# Nanobody substitutions against a CheW-like protein

The target is a CheW-like domain-containing protein from Pseudomonadaceae.

Target sequence: MQILVFQLADTAAALPTAVIRQVLPFLQLSRFPAAPPGVAGLMNLHGEAIPVVDVAAMSGAPGARARQDTRILLVDYPLPTSGHRPLGLVVEGVAGVHRISATSRRPAGIRLPDYPWLGDVLETPEGLWLWLDLDRLLSPALAALLFQEAA

Starting nanobody, numbered sequentially along its chain: QVQLQESGGGLVQPGGSLRLSCAASGFNIDDDRMSWVRQAPGEGREWVSDIIVAVDRTYYADSVKGRFTIARDNVKNTLYLLMDSLKSDDTAVYYCARGHLDLETGPNVTYWGQGTQVTVSS

Every structure and change in binding described here is predicted, not measured.

## Leu101Tyr

Can you tell me whether Leu101Tyr, in the binder's CDR3, improves or worsens predicted binding?

Result: It worsens it greatly. Leucine rests against the target's Thr17, Ile20 and Val23, and makes a backbone hydrogen bond to Gln2. With tyrosine, no reliable pose emerges, perhaps because the ring is too large for this site. The starting design remains the current lead.

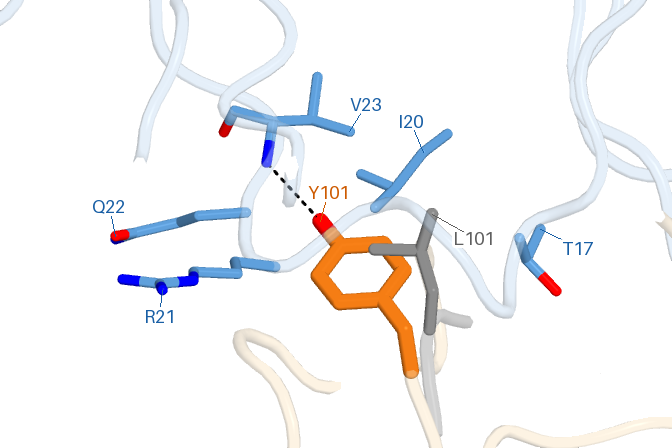
Leu101Tyr near target Thr17, Ile20 and Val23, with the old side chain gray, the new one orange and target residues blue. These views use one predicted model apiece and draw its polar contacts as dashes; a bond that most other predictions lack is treated as absent in the text.

## Arg57Ser

Is the CDR2 variant Arg57Ser expected to bind less or more avidly than the current lead?

Result: Less avidly. Arginine forms a salt bridge with the target's Asp135, which the short, uncharged serine hardly reaches. Losing that charge pair probably explains the decline, and Arg57 stays.

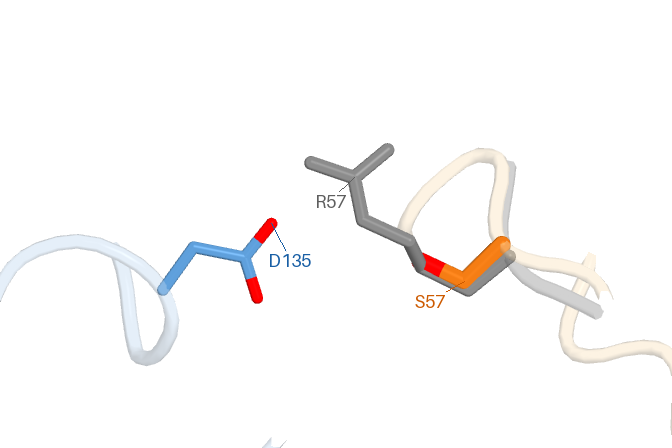
Arg57Ser beside target Asp135.

## Pro107Gly

Would the binder be predicted to bind better or worse after Pro107Gly, in CDR3?

Result: Better. Proline has no lasting target contact, and glycine only brushes the target's Arg21 and Gln22. Next door, however, binder Gly106 gains a backbone-to-backbone hydrogen bond with target Val23, while binder Leu103 loses touch with that valine. Removing the rigid proline may let the loop settle differently. This design becomes the current lead.

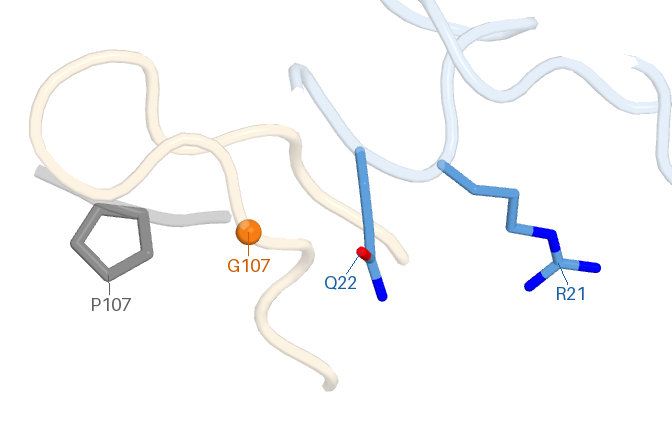
Pro107Gly near target Arg21 and Gln22.

## Leu101Ile

Does Leu101Ile, in CDR3, improve or worsen computed binding?

Result: It worsens it sharply. In the current lead, leucine touches the target's Thr17, Ile20, Gln22 and Val23; isoleucine meets only Ile20 and Arg21. Binder Val55 also loses contact with target Pro16, and binder Lys65 its hydrogen bond to target Thr81. Both side chains are hydrophobic, so shape is the likely issue: isoleucine branches nearer the backbone. Leu101 stays.

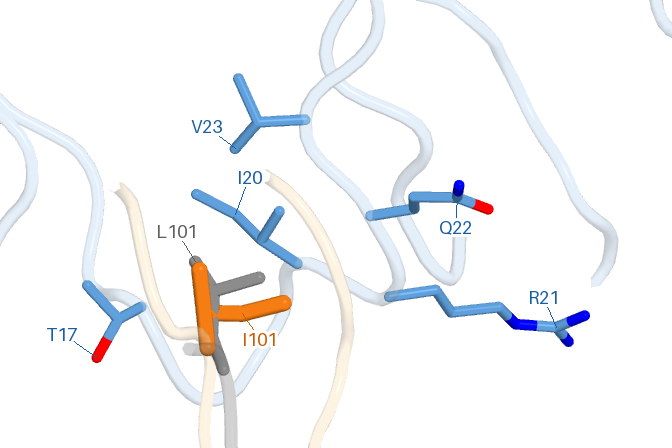
Leu101Ile with target Thr17 and Ile20 through Val23.

## Tyr59Lys

May I ask whether the CDR2 variant Tyr59Lys is predicted to bind less or more avidly?

Result: Far less avidly. Tyrosine lies against the target's Pro78, Gly83 and His84, whereas the lysine variant cannot be placed with confidence. A flexible, charged chain is presumably a poor replacement for a flat ring on this surface. Tyr59 is kept.

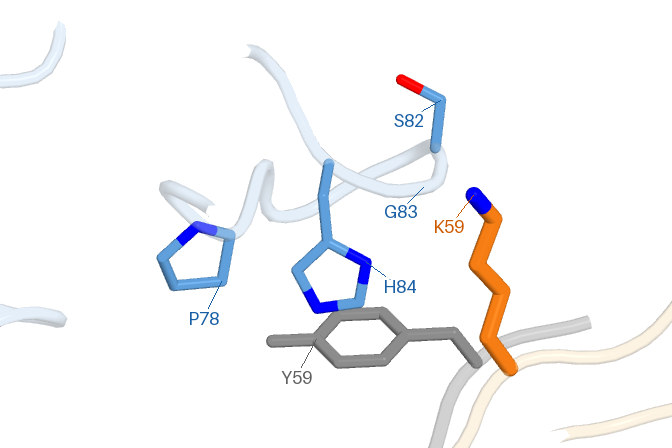
Tyr59Lys near target Pro78, Gly83 and His84.

## Gly107Ser

Would modelled binding be better or worse after Gly107Ser, in CDR3?

Result: Neither; it should be similar. Serine grazes the target's Arg21 and Gln22 as glycine does, and binder Asn108 picks up contact with that arginine. This suggests that the earlier gain comes from removing proline more than from anything unique to glycine. The current lead keeps Gly107.

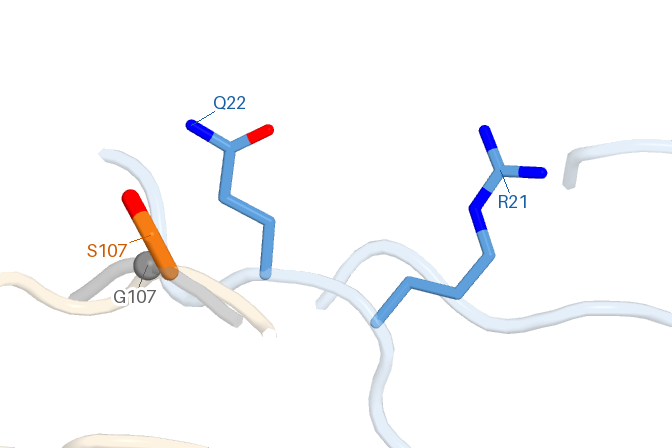
Gly107Ser beside target Arg21 and Gln22.

## Leu103Tyr

Can you tell me whether Leu103Tyr, also in CDR3, improves or worsens predicted binding?

Result: It improves it. Tyrosine keeps leucine's contacts with the target's Leu4, Gly96 and Val97, and reaches Val94 as well. This nonpolar patch appears to accommodate an aromatic ring, though the added contact need not be the cause of the gain. Tyr103 is carried forward.

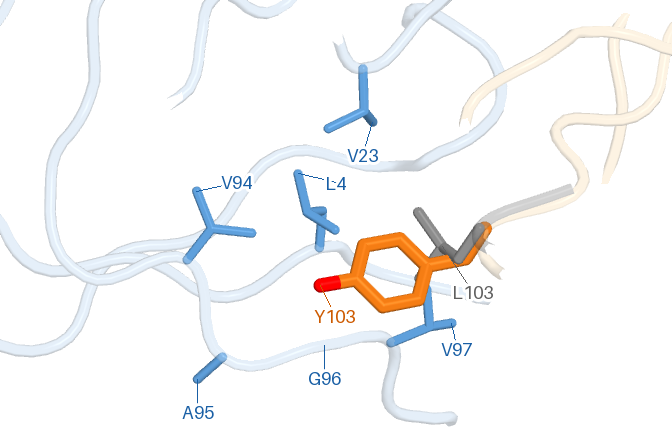
Leu103Tyr with target Leu4, Val23 and Val94 through Val97.

## Ala54Leu

Is the CDR2 variant Ala54Leu expected to bind less or more avidly than the current lead?

Result: Much less avidly. Alanine sits against the target's Met1 and Pro16, while leucine, despite its greater size, retains only Met1. There may be too little room for a larger side chain. Ala54 stays.

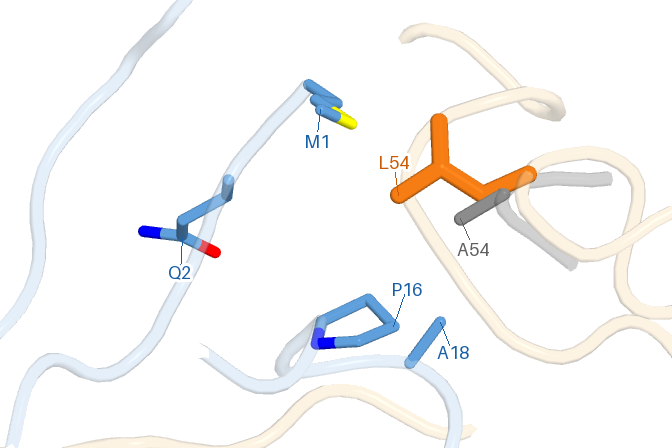
Ala54Leu near target Met1, Gln2, Pro16 and Ala18.

## Asn108Val

Would the binder be predicted to bind better or worse after Asn108Val, in CDR3?

Result: Better. Asparagine only skims the target's Ile20 and Arg21, but valine settles against Arg21, plausibly using the nonpolar stretch of that long side chain. Elsewhere, binder Asn28 gains contact with target Arg99, while binder Val55 and Leu101 lose target Val19 and Gln22, respectively. Val108 joins the current lead.

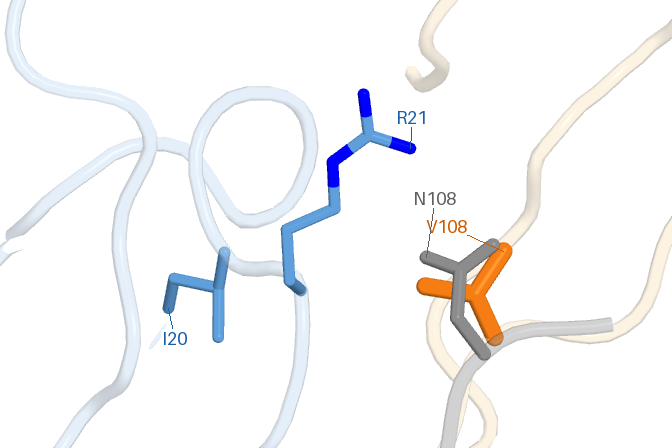
Asn108Val beside target Ile20 and Arg21.

## Asp32Thr

Does Asp32Thr, in CDR1, improve or worsen computed binding?

Result: It worsens it. Either residue scarcely meets the target's Ala18, so the local contacts do not explain the result. Nearby, binder Asn28 and Asp31 lose close contact with target Arg99 and Gln2, respectively. Binder Asp50 gains a salt bridge to target Arg21 and binder Val55 regains target Val19, apparently without compensating. Asp32 stays.

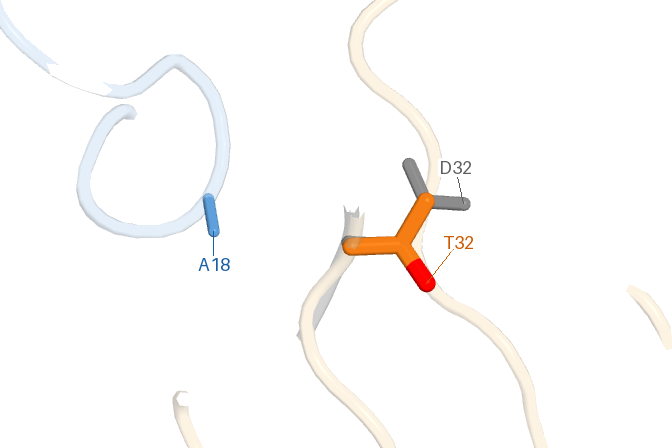
Asp32Thr beside target Ala18.

## Tyr103Ile

May I ask whether the CDR3 variant Tyr103Ile is predicted to bind less or more avidly?

Result: About equally avidly. Isoleucine keeps the target's Leu4 and Val97 but gives up Val94 and Gly96. Neither the ring nor its wider reach seems essential, then, and the contacts leave leucine's poorer showing unexplained. The current lead retains Tyr103.

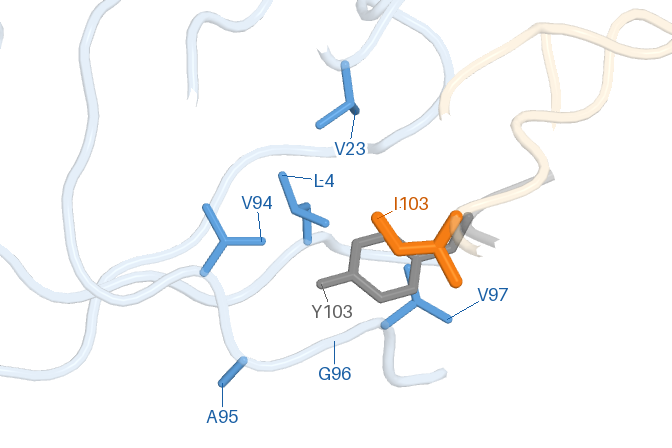
Tyr103Ile with target Leu4, Val23 and Val94 through Val97.

## Gly106Leu

Would modelled binding be better or worse after Gly106Leu, in CDR3?

Result: Far worse. Leucine touches the target's Val23, but glycine's backbone hydrogen bond to it disappears. Binder Tyr103 loses target Leu4, binder Asn28 loses target Arg99, and binder Asp31 loses its hydrogen bond to target Gln2, although binder Val55 regains target Val19. The added bulk probably displaces the loop. Gly106 stays.

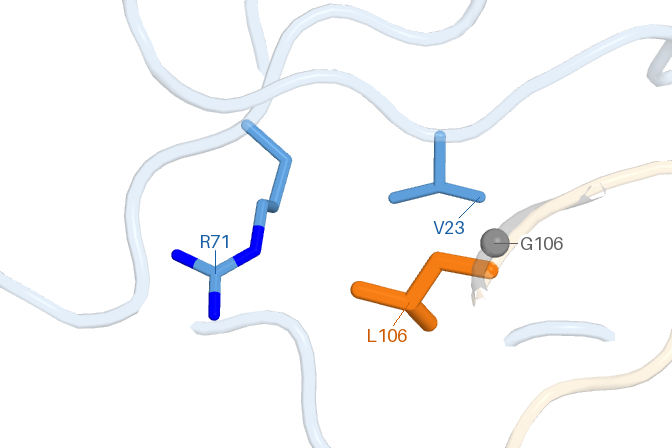
Gly106Leu near target Val23 and Arg71.

## Thr110Val

Can you tell me whether Thr110Val, in CDR3, improves or worsens predicted binding?

Result: Neither; it looks neutral. Threonine makes no persistent contact with the target, and nor does valine, so exchanging a hydroxyl for a methyl group probably goes unnoticed at the interface. Thr110 is kept.

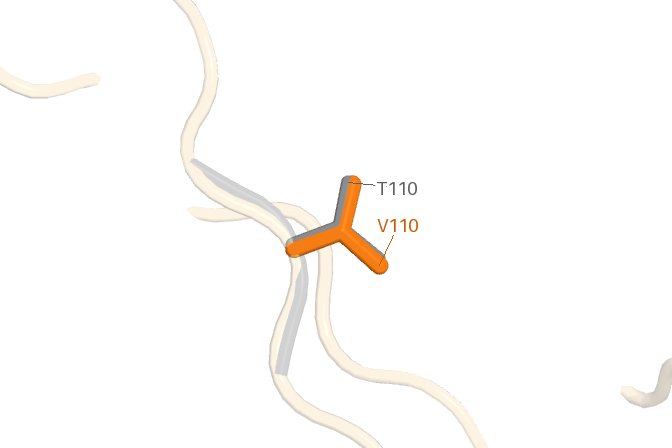
Thr110Val, with no target residue close enough to be drawn.

## Ala54Tyr

Is the CDR2 variant Ala54Tyr expected to bind less or more avidly than the current lead?

Result: Far less avidly. Alanine now touches only the target's Met1, and tyrosine adds target Ala102. Yet binder Asp31 loses its close fit against target Met1 and its hydrogen bond to Gln2, and binder Asn28 parts from target Arg99. As with leucine here, crowding is the likely cause. Ala54 stays.

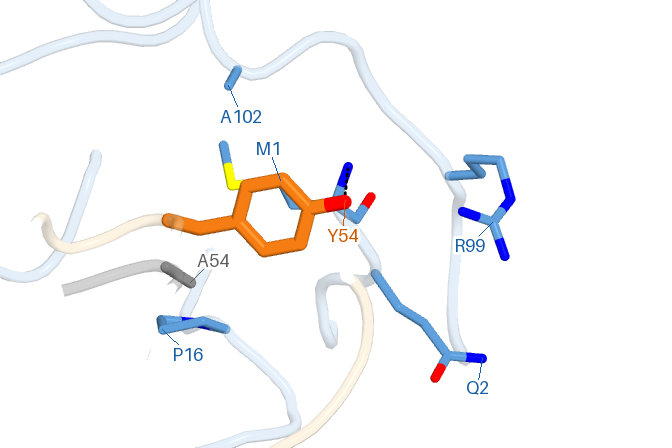
Ala54Tyr near target Met1, Gln2, Arg99 and Ala102.

## Val108Gln

Would the binder be predicted to bind better or worse after Val108Gln, in CDR3?

Result: Worse. Glutamine still leans on the target's Arg21 and adds hydrogen bonds to it, including between their backbones. Binder Val55 and Lys65 also regain target Val19 and Thr81, respectively. However, binder Asn28 and Asp31 suffer the same losses as with Ala54Tyr, which may outweigh those gains. Polar groups must also shed water to pair up, so new hydrogen bonds need not help. Val108 stays.

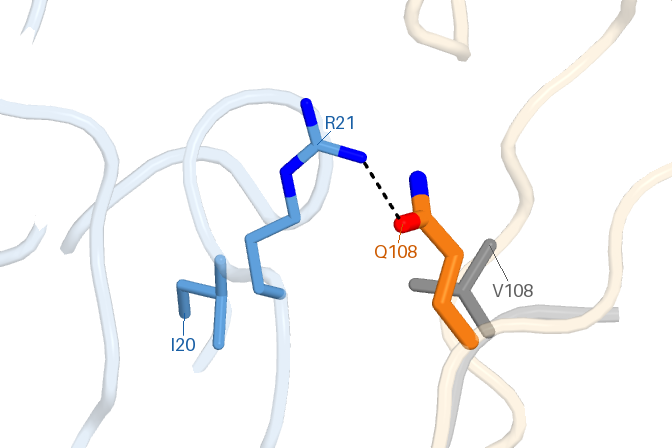
Val108Gln beside target Ile20 and Arg21.

## Pro107Gly + Leu103Tyr + Asn108Val

The best design carries these three CDR3 substitutions. It is predicted to bind far better than the start, with a confidently modelled interface.

Final sequence: QVQLQESGGGLVQPGGSLRLSCAASGFNIDDDRMSWVRQAPGEGREWVSDIIVAVDRTYYADSVKGRFTIARDNVKNTLYLLMDSLKSDDTAVYYCARGHLDYETGGVVTYWGQGTQVTVSS

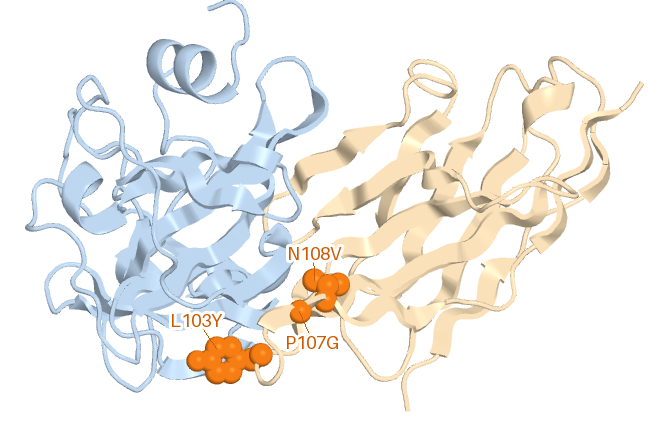
The final complex, with the target pale blue, the binder pale orange and side chains that differ from the start as orange spheres.

## What does this target want from a binder?

In CDR3, the predictions favor leucine at 101 against the target's Thr17, Ile20 and Val23, and tyrosine or isoleucine at 103 against its Leu4 and Val97. They prefer glycine at 106, bonded to the backbone of target Val23, glycine or serine at 107, and nonpolar valine at 108 beside target Arg21.

In CDR2, they favor a small alanine at 54, a positive arginine at 57 for target Asp135, and an aromatic tyrosine at 59 against target Gly83 and His84. In CDR1, they prefer aspartate to threonine at 32. Binder Asp31 and Arg33 form salt bridges with target Arg99 and Asp76, respectively, though neither is tested by substitution.

The predictions argue against bulk at binder positions 54 and 106, tyrosine or isoleucine at 101, serine at 57, lysine at 59 and proline at 107. They also suggest caution whenever a new contact comes at the expense of CDR1's hold on the target's Met1, Gln2 and Arg99.